Designing a minibinder for a HicB-like antitoxin domain

The starting design is a helical minibinder of 85 residues, set against a bacterial HicB-like antitoxin domain-containing protein.

Target: MKKHFPVIIEQDGDGVYIVECPILKGCRSYGHTIDEAMKNIGEAIAVSVEDDFQESDISFIGMRDLELAV

Starting design: SRRERRYLFLGIFARVNRYALEYQEGQEGLEGFSKKQAKKALKAVDEAEENGGSIEELKRLAKNYSEIVQKALNKVIKDVEAELQ

Backbone model:
């Protein structure tokens, strides 16, 4: 059975992708390409997840970047 | 360099996870380096980052852990340092 893990992807000033799974404490990684970063965070998730991990019944739909003049 | 030190810790984190999965899946990996041991190693990495992010601090903190964790961290540090050279 496949389980779903949200991943936040950011890019730092050197062009390196920094990734994190926010529903798992301390679950982060990086890569020089998005594909590499996604492979690496998948490995971090696999190490972090316990056999008794239970998915929320609240679905992750996405993240948005909202710009406001404040 | 400063940049190399930042990526060194990110690389250490990623490599610890990879070696634990290789061991867990019956591949070569590091002897005895289960997911449980890897989580302990990652705790040491997190603490070293909180304490200034130096390899010397990571090695100092690693001494509080089992021989399996210490050997794994020493191997990972060496491998990641070689990659950044």
């Amino acid at each position: 059975m496949k389980k779903h893990f949200p991943v936040i992807i950011e890019q730092d000033g050197d062009g390196v992708y920094i990734v994190e799974c926010p529903i798992l404490k301390g679950c982060r990684s990086y890569g020089h390409t998005i594909d590499e970063a996604m492979k690496n965070i998948g490995e971090a998730i696999a190490v972090s997840v316990e056999d008794d991990f239970q998915e929320s019944d609240i679905s992750f739909i996405g993240m948005r970047d909202l710009e406001l003049a404040v | 360099s400063r940049r190399e030190r930042r990526y060194l810790f990110l690389g250490i984190f990623a490599r610890v996870n990879r070696y634990a999965l290789e061991y867990q899946e019956g591949q070569e990996g590091l002897e005895g380096f289960s997911k449980k041991q890897a989580k302990k190693a990652l705790k040491a990495v997190d603490e070293a980052e909180e304490n200034g992010g130096s390899i010397e601090e990571l090695k100092r903190l690693a001494k509080n852990y089992s021989e399996i964790v210490q050997k794994a961290l020493n191997k990972v540090i060496k491998d990641v340092e070689a990659e950044l050279q």

The binder's first helix lies across the target's strand residues V16, R28 and Y30 and its helix from N40 to V47. The second binder helix meets the end of that target helix and forms salt bridges with the target's E50 and R28. All structures and outcomes here come from a computational model, so they are plausible predictions that no experiment has checked. Each trial alters the running best, initially the starting design, and substitutions always refer to the binder.

Trial 1. Binder R18 hydrogen-bonds to target N40, packs and forms a salt bridge with E43, and lies near the target's like-charged K39. What does R18E do? Prediction: Affinity is expected to fall, and the model cannot place the binder reliably. Glutamate probably trades attraction to E43 for repulsion.

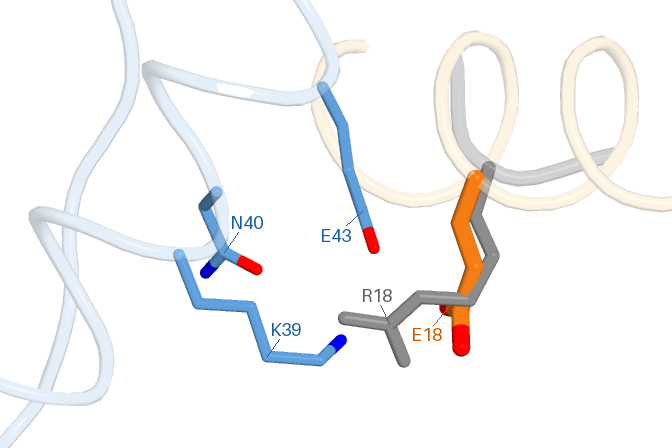
R18E near target K39, N40 and E43, with the old side chain gray, the new one orange and target residues blue. Here and below, any dashes link polar atoms that lie close in one sampled model; the text follows the consensus of the predictions, so the two can differ.

Trial 2. How does R18V, which puts a small hydrophobic residue in place of the same contact with target N40 and E43, compare? Prediction: Predicted affinity falls sharply, again without a dependable pose. Valine is uncharged, which suggests that losing arginine's reach and polar bonds is costly even without repulsion.

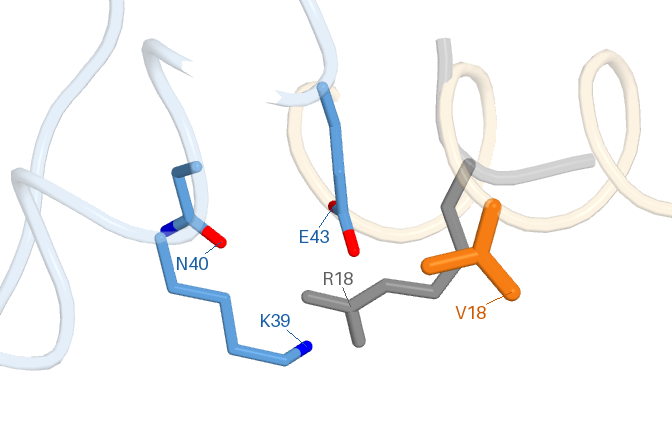
R18V with target K39, N40 and E43.

Trial 3. Binder D46 and E49 each form a salt bridge with target R28. What follows from D46N with E49R? Prediction: The pair scores far below the running best, and its placement is uncertain. Removing both negative charges and adding a positive one likely makes this patch repel R28, though the two effects cannot be separated.

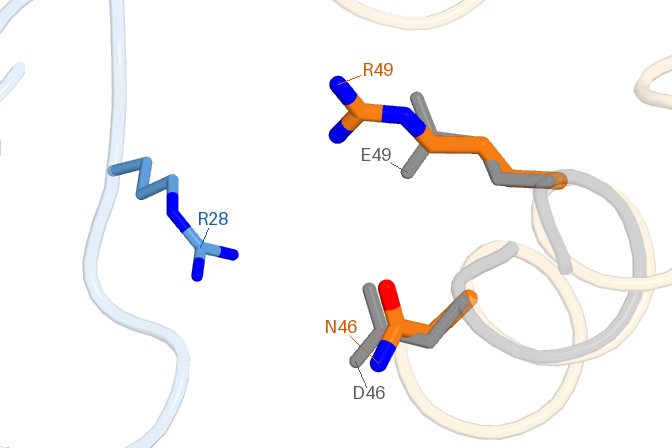
D46N and E49R with target R28.

Trial 4. Binder K39 rests against target S48 and forms a salt bridge with E50. What is the effect of K39N? Prediction: The design is predicted to bind more weakly, and no trustworthy pose emerges. Short, neutral asparagine presumably cannot replace the charge pairing with E50.

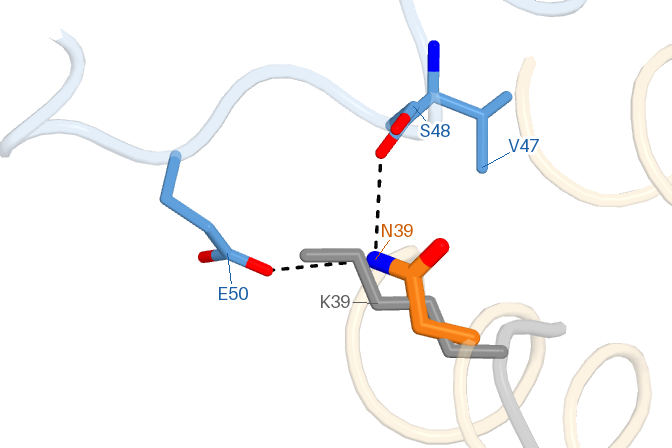
K39N with target V47, S48 and E50.

Trial 5. Binder F13 packs against target R28. How does F13M fare? Prediction: Predicted affinity increases greatly, and this becomes the running best. M13 still packs on R28, while binder Y7 gains contact with target Y30, and binder L10 with R28 and S29. Flexible methionine may let the helix settle against the strand more closely than a rigid ring does.

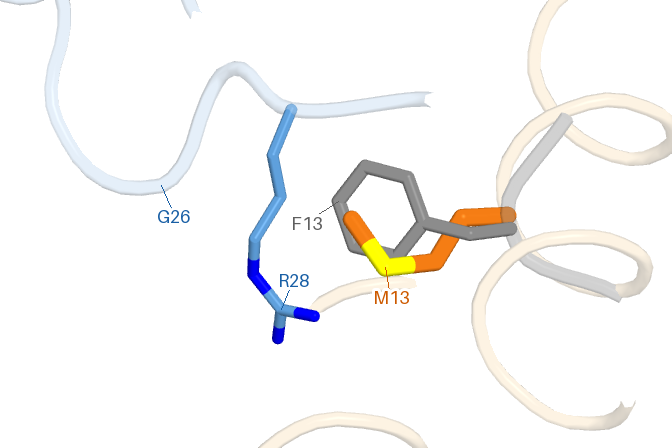
F13M with target G26 and R28.

Trial 6. Binder R3 lies against target D14 and forms a salt bridge with it. What does R3N change? Prediction: Predicted affinity holds about level, and R3 stays. N3 hydrogen-bonds to D14 instead, so a charge seems optional here.

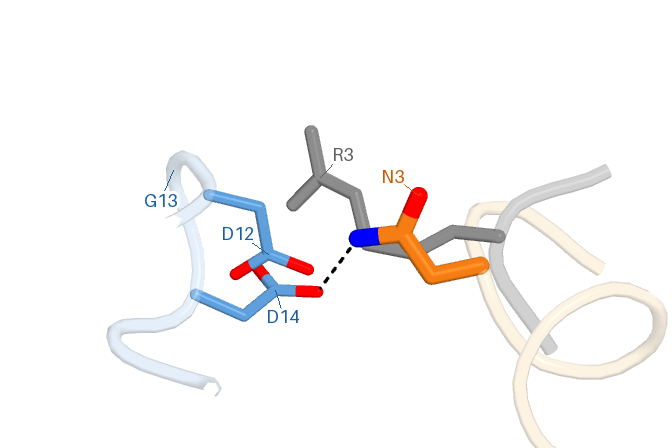
R3N with target D12, G13 and D14.

Trial 7. Binder L10 packs on target R28, S29 and Y30, while binder K39 touches V47 and S48 and pairs with E50. What happens with L10I and K39P? Prediction: Predicted affinity decreases steeply. I10 trades R28 for target I18, and P39 touches S48 and E50 without a salt bridge. Binder R3 and Y7 lose contacts, while M13 and D46 gain them near target G26. Proline may also distort the helix, but neither substitution is tested alone.

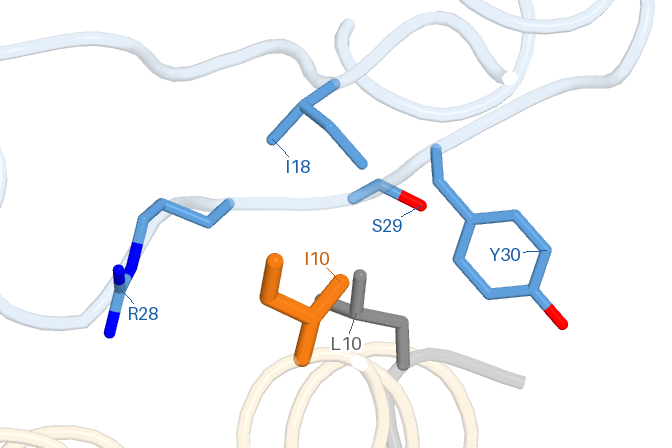
L10I with target I18, R28, S29 and Y30.

Trial 8. Binder G11 only grazes target Y30, and binder K39 meets V47, S48 and E50. How do G11A and K39R compare? Prediction: The pair scores above the running best and replaces it. A11 packs on Y30, and R39 keeps the E50 salt bridge, packs on E50 and hydrogen-bonds to the V47 backbone. Binder R3's packing and Y7's hydrogen bond with target D14 are lost. Alanine's helix-friendly methyl group and arginine's extra bonding could each contribute.

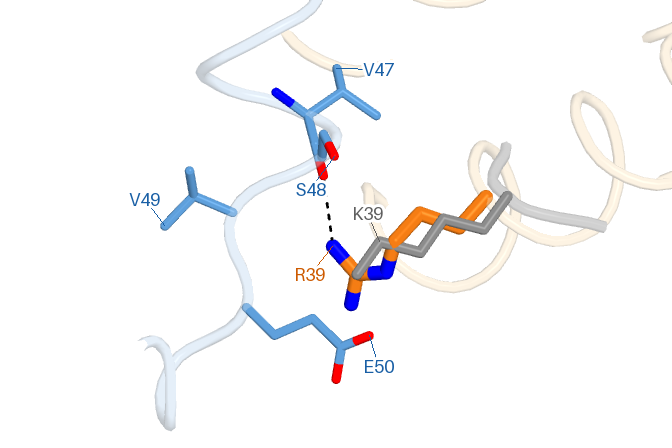
K39R with target V47, S48, V49 and E50.

Trial 9. Binder A14 just brushes target S29 and E43, and binder K40 has no lasting target contact. What comes of A14Q with K40I? Prediction: Predicted affinity falls. Q14 hydrogen-bonds to S29 and N40 and packs on Y30 and N40, while I40 stays off the target. However, binder N17 loses target E43 and binder L21 loses A46. Glutamine may wedge the helix away, though K40I could share the cost.

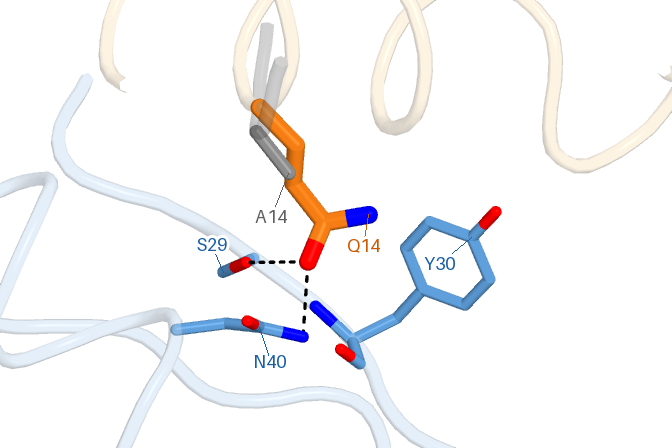
A14Q with target S29, Y30 and N40.

Trial 10. Binder E49 forms a salt bridge with target R28. What does shortening it through E49D do? Prediction: The design scores about the same, so E49 remains. D49 keeps the bridge, suggesting that either acid can reach.

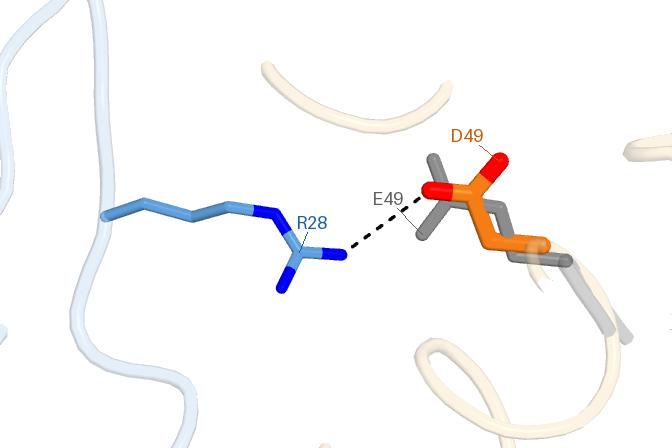
E49D with target R28.

Trial 11. In the running best, binder R6 forms a salt bridge with target D12, and binder A38 lightly touches V47. What follows from R6H and A38L? Prediction: The design is predicted to bind much more weakly, with no reliable pose. Mostly neutral histidine would probably lose the bridge, and leucine may crowd its surroundings. Either could be responsible.

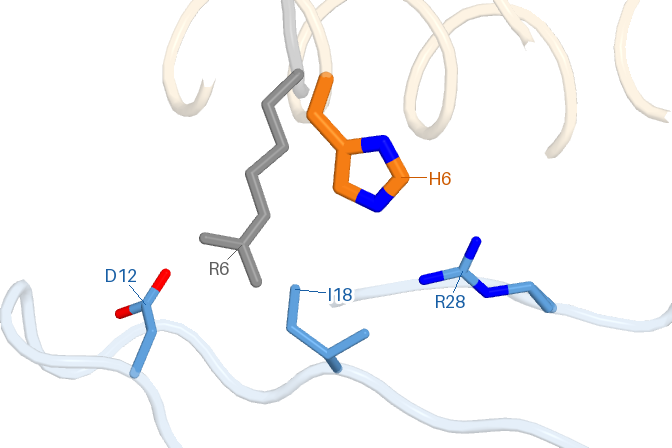
R6H with target D12, I18 and R28.

Trial 12. Binder L10 lies on target R28, S29 and Y30, and binder D46 pairs with R28. How do L10M and D46Q fare? Prediction: Predicted affinity is essentially unchanged, and neither is kept. M10 retains leucine's contacts and adds target I18, while Q46 gives up the bridge and skims K25 and G26. That bridge may be dispensable while binder E49 remains, or a gain may offset a loss.

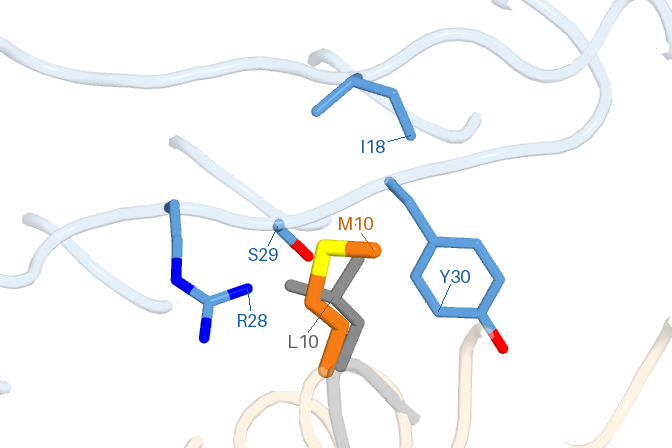
L10M with target I18, R28, S29 and Y30.

Trial 13. Binder R39 bonds to target E50 and the V47 backbone, and binder L42 grazes V47. What do R39L and L42I do? Prediction: Together they score below the running best. L39 packs on V47, S48 and E50 without polar bonds, and I42 just reaches target G26. Binder K35 gains a hydrogen bond to the target's V49 backbone, but binder Y7 leaves Y30. Lost charge at binder position 39 is a likely cause, consistent with K39N, though L42I may contribute.

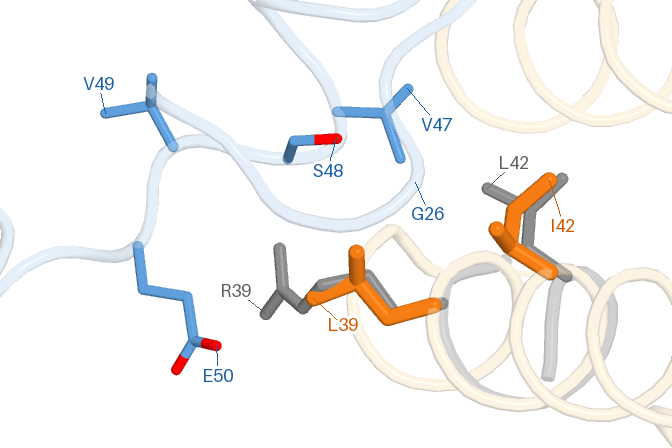
R39L and L42I with target G26, V47, S48, V49 and E50.

Trial 14. Binder M13 packs on target R28, and binder R18 bonds to N40 and E43. What is the effect of M13Y with R18Y? Prediction: There is a large decrease in predicted affinity. Y13 makes only faint contact with G26 and R28, as does Y18 with E43. Both may hurt, since a ring at 13 and replacements for R18 each fared worse earlier.

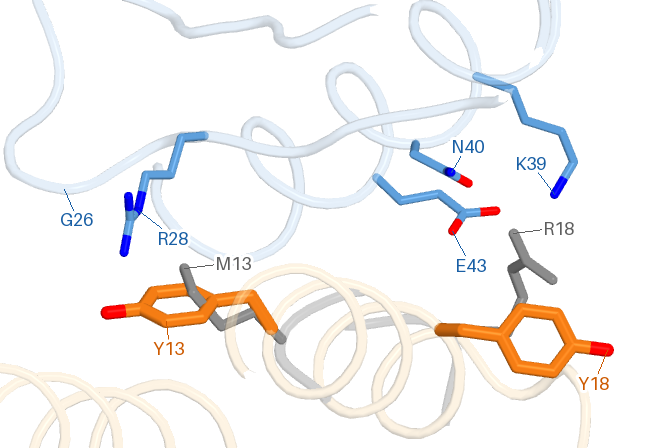
M13Y and R18Y with target G26, R28, K39, N40 and E43.

Trial 15. Binder Q24 makes no persistent contact with the target. What does Q24E do? Prediction: The design scores level with the running best, which stands. E24 also stays clear of the target, probably explaining the indifference.

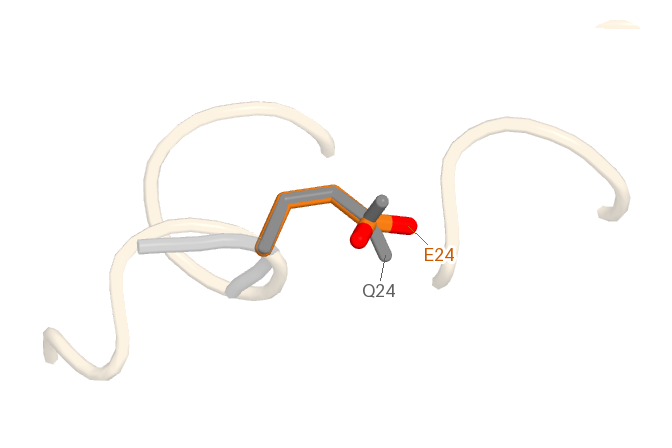
Q24E, with no target residue near enough to draw.

Trial 16. Binder A38 sits in slight contact with target V47. How does A38F compare? Prediction: Predicted affinity falls a long way. F38 finds no steady target contact, and binder N17 loses target E43. These contacts hardly explain so large a drop. A bulky residue may disturb the binder's own packing, which would also fit the trial containing A38L.

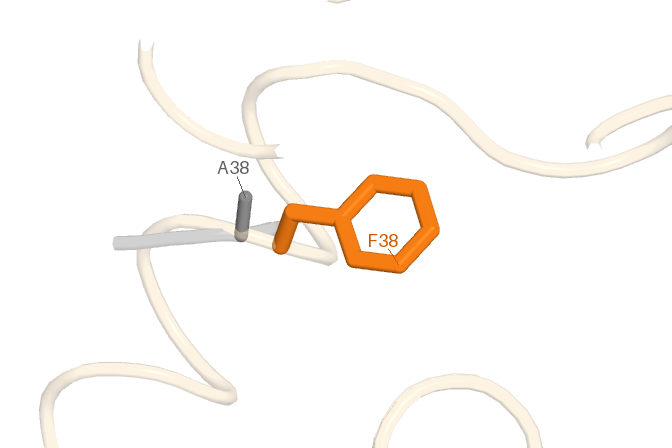
A38F, with the old binder laid onto the new pose and no target residue near enough to draw.

The overall best comes from trial 8 and carries G11A, F13M and K39R. It is predicted to bind far more tightly than the start, with a confidently modelled interface.

Final design: SRRERRYLFLAIMARVNRYALEYQEGQEGLEGFSKKQARKALKAVDEAEENGGSIEELKRLAKNYSEIVQKALNKVIKDVEAELQ

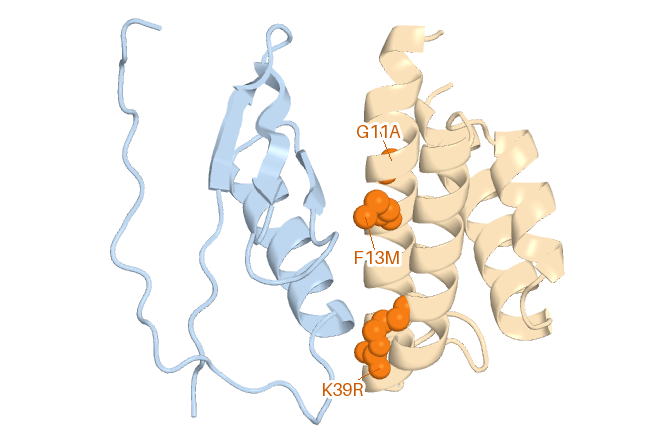
The final complex, with the target pale blue, the binder pale orange and side chains that differ from the start as orange spheres.

Against the target's strands, the predictions favor close hydrophobic packing: methionine at binder position 13, leucine or perhaps methionine at 10, and Y7 and A11 against target Y30. Binder N17, L21 and K35 cover the target helix around V47, though none was varied.

They also favor complementary charges: arginine at binder position 18 for target N40 and E43, a long positive side chain at 39 for E50, and either acid at 49 for R28. Binder R6 pairs with target D12, but was never changed alone. Binder positions 3 and 24 tolerate the substitutions tried, and 46 may too. The predictions argue against rings at 13, replacing R18, neutral residues at 39, a positive patch facing target R28, and bulk at 38 or possibly 14.